# Refining a minibinder against a YncE family protein from Pseudomonas

The target is a YncE family protein from Pseudomonas, possibly a single domain of it. The binder is a 64-residue minibinder made of a short strand, a loop and two helices.

Target sequence: MEGVASDGRYLYAAEDRDLDGRILRYDPETGGLTVLREGLQRSEGVAACPDGSVFYTEKKRGHVMRLHEGAEDEVVLNGLNAPSFLLCDSEGLWITEDSTHNARALLLPPDGPLQVIVRRLRSAQSLLPIGPGRYLLAEQGRDRILEIERQKSEL

Starting design: MVKVKVKKKSKELLKILKKKKKEFMELFEKIVSEEDRKEIEKLFKKMEKQFDMMIKILEEIKEE

This is the structural model for those sequences.
């Protein structure tokens, strides 16, 4: 559940508009609000990772983008099915897909590769951490909440 | 490995969600000045609605 994220220094917000969505950055030290990106197509999610990376989605373009202030952003993932919300933690970047069929909850670890954690969802939306390795996932298309529990492999 | 479970109605889970919603909203209020809130208030409301959707889903699940 992240249309707003903090990296401990800045607050980032994704503005969801069909054709001119924006990524905004708020600087609490100066009180400044900066438009970092504009012209985005349905950016519903933004996340800040422990390593300082900032990512955002473009739902209509099927992208997850890495923000590069002062340079061109990198397409990190493409061909996704209505990517919507992002969450970043020590396990990596989580992505949910808001497509009405065959939507997924995905995890991109810092060193890859992309993992499919849950599949065959209908409109996966908010992903919320509730404890070590435990997450709640809102599946809007079935009006239900899923719990995802990851247990690290031994060895 | 990964285990995925459909959640049933739970007073504990509802309390967790309401607490996390409150903590999230309070954190952003501490960070964003009152003047700047006008510019991003719509985005705060969108975040609040996402929490409210999850809470509503859990509250509407029938218990057996």
């Amino acid at each position: 559940m992240e249309g707003v994220a903090s990296d401990g220094r800045y607050l980032y917000a994704a503005e969801d508009r069909d054709l001119d969505g924006r990524i905004l950055r708020y600087d609490p030290e100066t009180g400044g609000l900066t438009v970092l990106r504009e012209g985005l197509q349905r950016s519903e999610g933004v996340a800040a990772c422990p390593d300082g990376s900032v990512f955002y989605t473009e739902k209509k373009r099927g992208h997850v983008m890495r923000l590069h202030e002062g340079a061109e952003d990198e397409v990190v993932l493409n061909g996704l099915n209505a990517p919507s919300f992002l969450l970043c933690d020590s396990e990596g970047l989580w992505i949910t897909e808001d497509s009405t069929h065959n939507a997924r909850a995905l995890l991109l670890p810092p060193d890859g590769p992309l993992q499919v954690i849950v599949r065959r969802l209908r409109s996966a939306q908010s992903l919320l951490p509730i404890g070590p390795g435990r997450y709640l996932l809102a599946e809007q298309g079935r009006d239900r909440i899923l719990e995802i529990e990851r247990q690290k492999s031994e060895l | 490995m990964v285990k995925v479970k459909v959640k049933k109605k739970s007073k504990e889970l509802l309390k967790i969600l309401k607490k996390k919603k409150k903590e999230f909203m309070e954190l952003f209020e501490k960070i964003v000045s009152e003047e700047d809130r006008k510019e991003i208030e719509k985005l705060f409301k969108k975040m609040e609605k996402q929490f409210d959707m999850m809470i509503k889903i859990l509250e509407e699940i029938k218990e057996e």

The binder's strand lies along an edge strand of the target. M1, K3, K5 and K7 pair backbone to backbone with target Q151, E149, E147 and I145, and K7 adds a salt bridge to target E147. Behind the strand, L13, L17 and M54 cover target L136, while I57 and L58 rest against target I145. Farther along, F51 meets target L128, I31 and D36 sit at target Y26, and E39 and I40 lie against target L33. Both the structures and the direction of every binding change described here were computed, and no measurement has confirmed them.

## 1. K5Q/K7V/Q50H

Our model suggests that K5Q/K7V/Q50H enhances recognition of the target, and this mutant became the working design. Q5 and V7 kept their strand pairing. V7 lost the lysine's salt bridge to target E147 but still packed on target I145, L146 and E147. On the second helix, H50 kept the hydrogen bond to target S126 and the contact with target F85. The contacts do not explain the gain, and the three mutations were not separated.

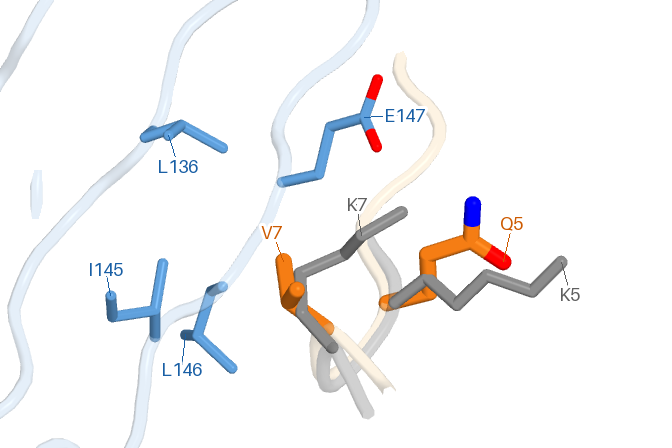
Close-up of K5Q and K7V, with old side chains gray, new ones orange and target L136, I145, L146 and E147 blue. Dashes in these pictures mark polar contacts in a single prediction; the text follows the consensus of the predictions, so the two can differ.

## 2. V4L/V7P/K46R

Our model estimated that V4L/V7P/K46R diminished binding, so the working design stayed. In the strand, L4 still packed on target V118 and L146. On the second helix, R46 gained salt bridges to target D16 and E44. At the strand's end, however, P7 lost the backbone bond to target I145, and neighboring V6 lost its packing on target R144 and L146. Proline has no backbone N-H to offer, which may have contributed.

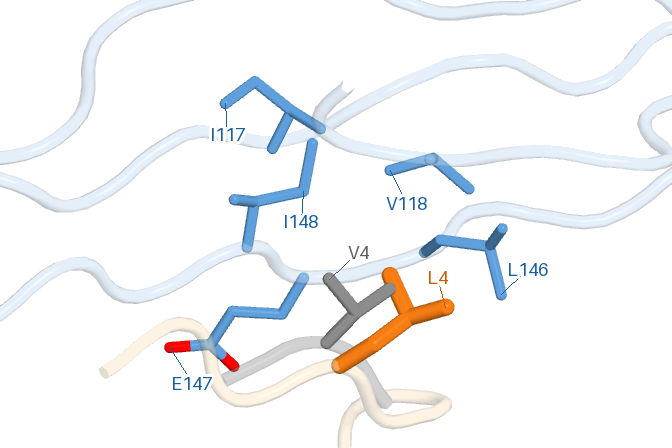
Close-up of V4L with target I117, V118, L146, E147 and I148.

## 3. F51I

Predicted binding strength for the F51I variant seems level with the working design, which was kept. F51, on the second helix, had packed on target L128; the smaller I51 made no lasting contact. Elsewhere, I31 picked up target P28 and D36 packed on target Y26. Those gains may have offset the loss.

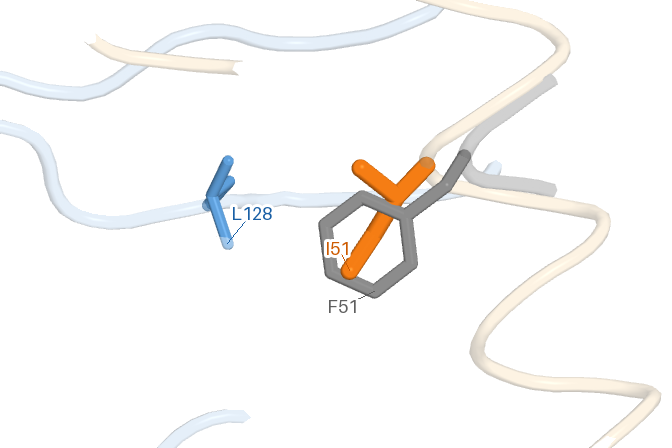
Close-up of F51I with target L128.

## 4. I57G

If I57G is made, the binder is predicted to bind the target worse; the mutation was not carried forward. I57, near the end of the second helix, had packed on target D143, R144 and I145. Glycine has no side chain to replace those contacts, which probably accounts for the loss, even though D36 and E39 gained packing on target Y26 and L33.

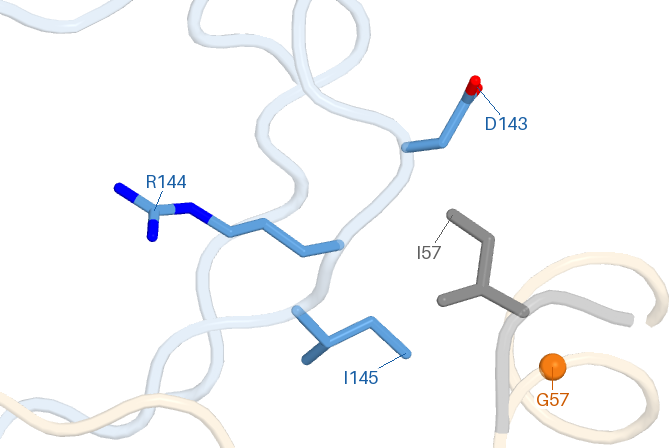
Close-up of I57G with target D143, R144 and I145.

## 5. I57P

In this binder, I57P is predicted to reduce binding severely, and the working design stood. P57 lost the same three target contacts. The strand suffered too: V6 and V7 let go of target L146, and V7 also left target E147. Proline disfavors the middle of a helix, so a local disturbance may have added to the lost packing.

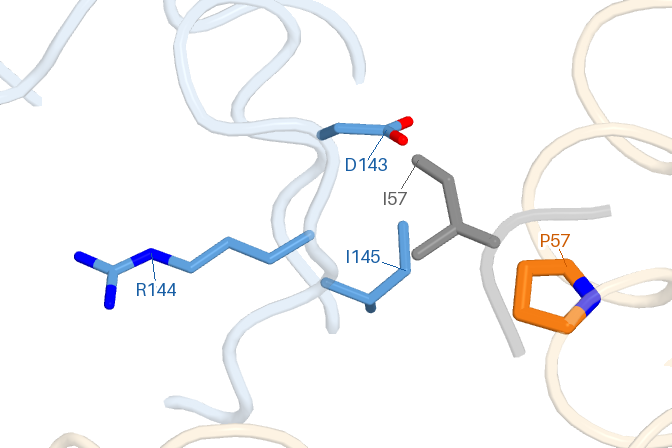
Close-up of I57P with target D143, R144 and I145.

## 6. V4P/V7R/F51E

Against the working design, V4P/V7R/F51E likely loses on binding, by a wide margin in the prediction, and it was dropped. Before the change, V4 packed on target V118 and L146, V7 paired with target I145, and F51 covered target L128. The model could not place this mutant reliably, so its new contacts cannot be read. Putting a charge in place of F51, beside a greasy leucine, may have hurt, but the mutations were not tested apart.

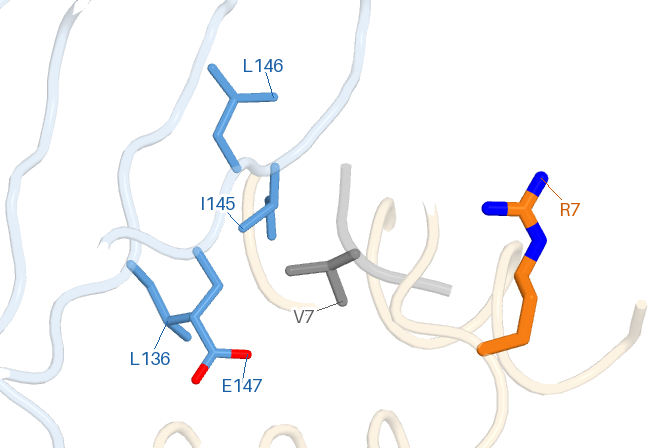
Close-up of V7R laid onto the earlier design's pose, with target L136, I145, L146 and E147.

## 7. F51V

Our model suggests that F51V hinders recognition of the target, so the working design was unchanged. Like isoleucine at this position, V51 lost the contact with target L128, while S33 gained a backbone hydrogen bond to target Y26. Valine is smaller still, but the contacts do not show why it fared worse than isoleucine.

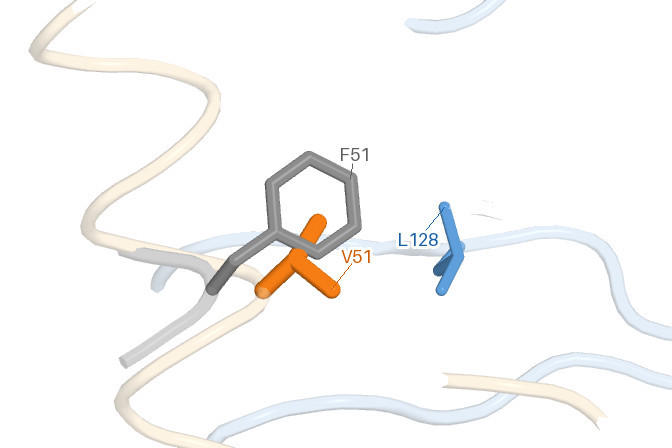
Close-up of F51V with target L128.

## 8. M1S/K3M/M54R

Our model estimated that M1S/K3M/M54R greatly diminished binding, and the mutant was set aside. M1 and K3 had paired with target Q151 and E149, and M54 had packed on target L136, A138 and I145. No dependable placement emerged, so the contacts afterward are unknown. A charged arginine suits that largely nonpolar patch poorly, which may be part of the cause, though the three mutations came together.

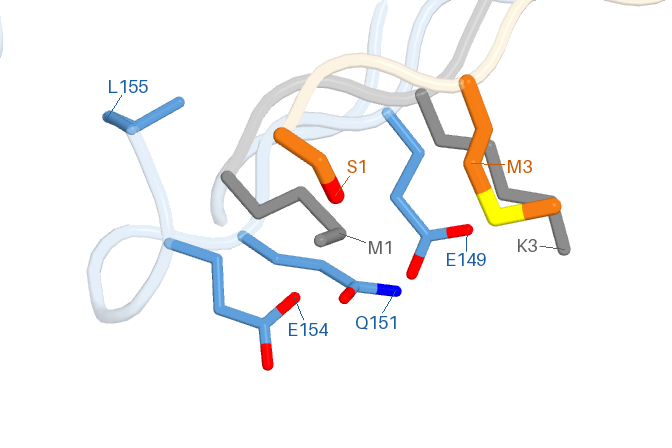
Close-up of M1S and K3M with target E149, Q151, E154 and L155.

## 9. L58R

Predicted binding strength for the L58R variant seems far lower than for the working design, which was retained. L58, on the second helix, had packed on target I145. The model gave no trustworthy position for the mutant. The likely problem is a positive charge where a greasy side chain had met isoleucine.

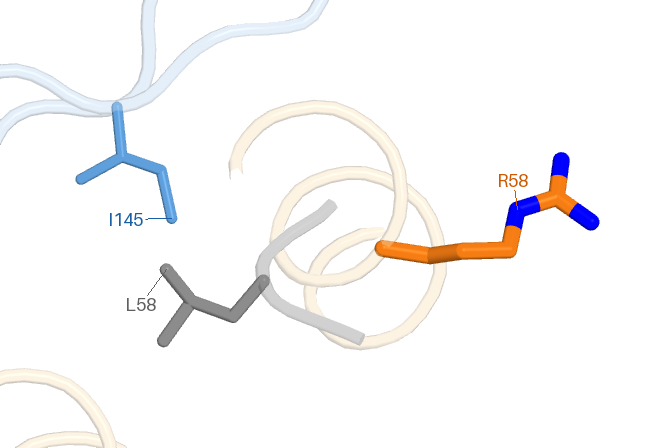
Close-up of L58R laid onto the earlier design's pose, with target I145.

## 10. M54Q

If M54Q is made, the binder is predicted to bind the target equally well, so the working design did not change. Q54 gave up target L136 but kept A138 and I145, and it formed a hydrogen bond to target S126. That new polar contact may have paid for the lost greasy one. Nearby contacts also shifted, with some gained and others lost.

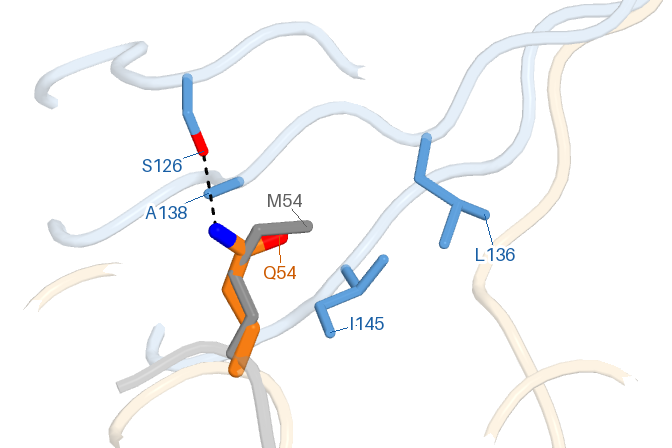
Close-up of M54Q with target S126, L136, A138 and I145.

## 11. I31Q

In this binder, I31Q is predicted to boost binding, and it was built into the working design. I31, at the end of the first helix, had packed on target Y26. Q31 kept the backbone hydrogen bond to that tyrosine but packed on target L11 and P28 instead. M47 and H50 also gained contact with target V4 and E2. These added contacts may explain the improvement.

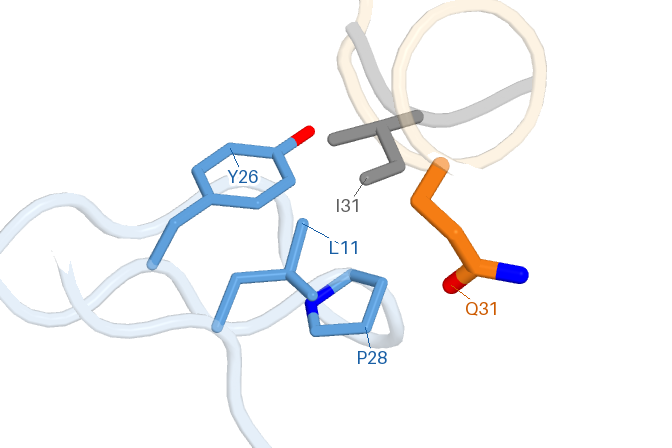
Close-up of I31Q with target L11, Y26 and P28.

## 12. M1K/V6I/V7R

Against the working design, M1K/V6I/V7R likely loses on binding, and heavily so in the prediction; it was not adopted. K1 kept its pairing with target Q151, and I6 kept its packing on target R144 and L146. R7 kept its backbone bond and gained a salt bridge to target E147, but it lost target L146 and sat close to target R134. Repulsion between the two arginines may have contributed.

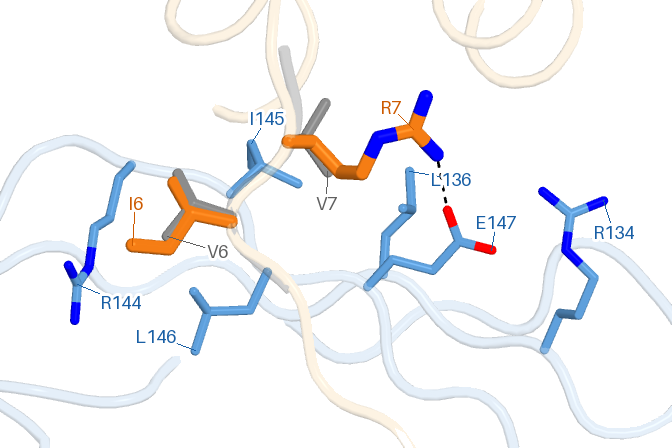
Close-up of V6I and V7R with target R134, L136, R144, I145, L146 and E147.

## 13. V6W/V32M/F51W

Our model suggests that V6W/V32M/F51W hinders recognition of the target, so the working design remained. W6 held target R144 but lost L146. In the loop between the helices, M32 kept target Y26 and added L11. W51 stayed on target L128 but left the target's M1. The bulk of tryptophan may have fitted poorly in the strand, but the contacts cannot assign the loss to one mutation.

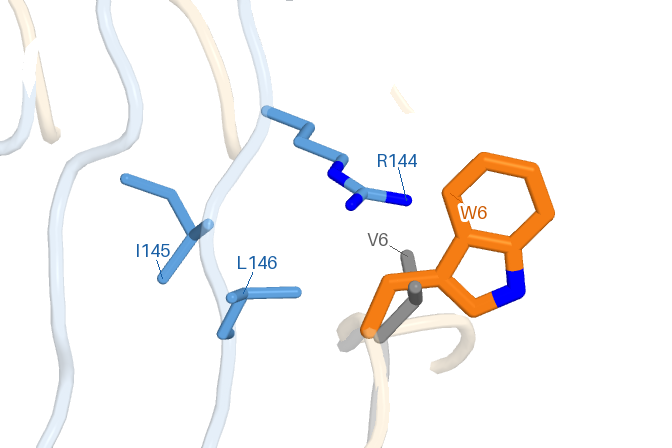
Close-up of V6W with target R144, I145 and L146.

## 14. K3S/K42Q/L43P

Our model estimated that K3S/K42Q/L43P boosted binding, and this mutant became the working design. S3 kept its strand pairing with target E149. On the second helix, Q42 came into slight contact with target D16 and R17, while P43 kept target A13 and E15 and added A14. I40 also reached target A13. The extra packing around these small alanines may have helped, though the mutations were made together.

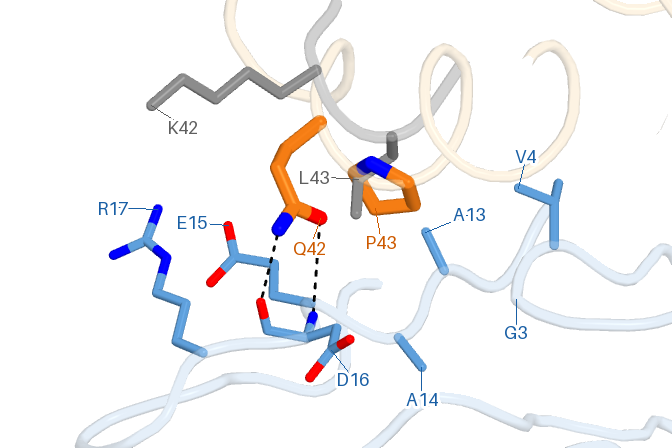
Close-up of K42Q and L43P with target G3, V4, A13, A14, E15, D16 and R17.

## 15. L58K

Predicted binding strength for the L58K variant seems far lower than for the working design, which was kept. K58 had only a marginal contact with target I145, and M54 lost target L136. As with arginine here, a charged side chain is probably a poor partner for isoleucine.

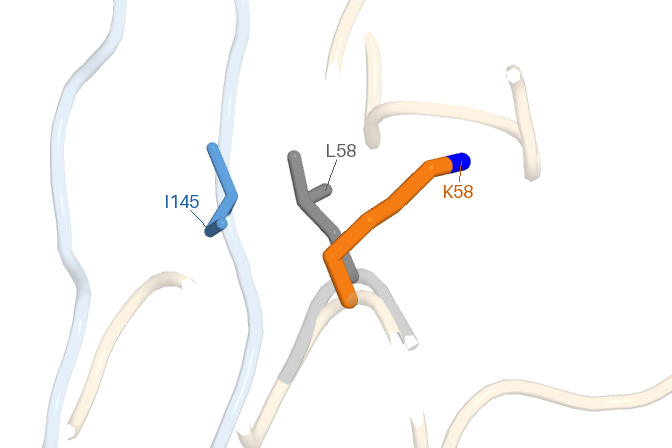
Close-up of L58K with target I145.

## 16. V7S/F44V/M54F

If V7S/F44V/M54F is made, the binder is predicted to bind the target worse, so it was not carried forward. S7 kept its backbone pairing and gained side-chain hydrogen bonds to target E147 and the backbone of target I145, but lost L146. V44, like F44, only grazed target V4. F54 touched more of the target than M54 had, adding S126, L128 and L137. The contacts do not explain the loss.

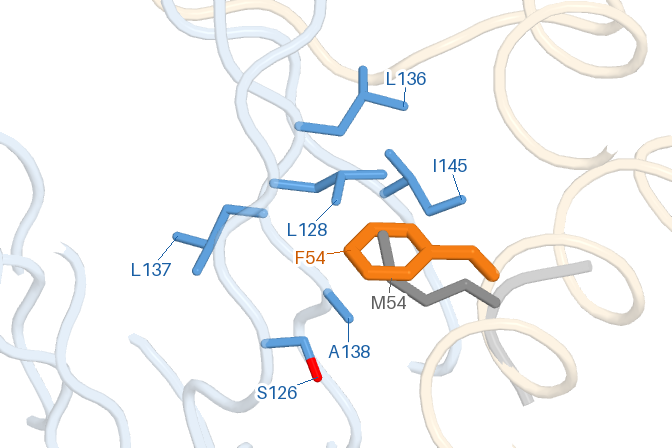
Close-up of M54F with target S126, L128, L136, L137, A138 and I145.

## 17. V2T/L17I/F51Y

In this binder, V2T/L17I/F51Y is predicted not to alter binding, and the working design stayed as it was. T2 still packed on target R150 and added a hydrogen bond to it. I17 packed on target L136, where L17 had only brushed L128. Y51 stayed on target L128, perhaps because it keeps an aromatic ring.

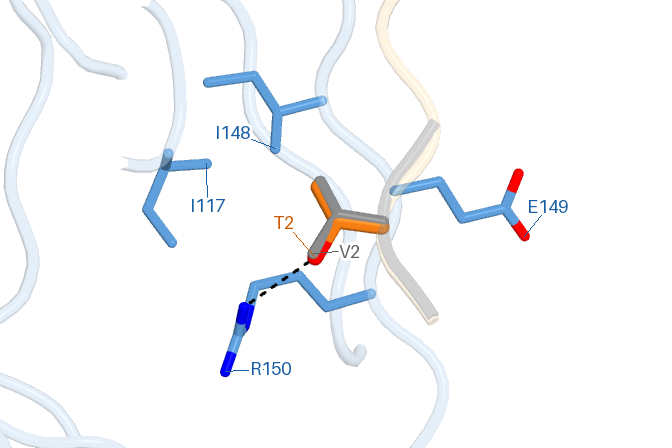
Close-up of V2T with target I117, I148, E149 and R150.

## The final design

The best design is the mutant from trial 14. It carries K3S/K5Q/K7V/I31Q/K42Q/L43P/Q50H relative to the start, and its predicted binding is far stronger.

Final design: MVSVQVVKKSKELLKILKKKKKEFMELFEKQVSEEDRKEIEQPFKKMEKHFDMMIKILEEIKEE

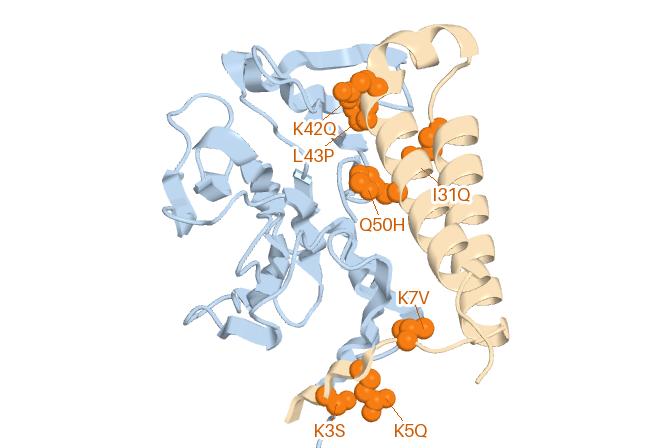
The whole final complex, with the target pale blue, the binder pale orange and the side chains that differ from the start shown as orange spheres.

## What this target wants from a binder

The predictions favor a strand that keeps its backbone pairing with target I145 through Q151. Positions 3 and 5 accepted small or polar side chains in improved designs, since their backbones do the pairing. Position 7 looks best as valine: proline, arginine and serine appeared only in mutants predicted to be weaker, though always alongside other mutations.

The clearest demands come from the end of the second helix. Position 58 needs a greasy side chain against target I145, and both positive charges tried there were predicted to be very costly. Position 57 needs a side chain that covers target D143, R144 and I145, so glycine and proline are best avoided. Position 54 is more forgiving, as glutamine matched methionine; arginine and phenylalanine appeared only in weaker combinations.

At position 51, isoleucine held level alone and tyrosine did so in company, but valine was predicted to be worse, so contact with target L128 is not the whole story. Glutamine is favored at position 31, beside target L11, P28 and Y26. Proline at 43 and glutamine at 42 came with a gain near target A13 to R17, but their separate contributions, like that of histidine at 50, remain unknown.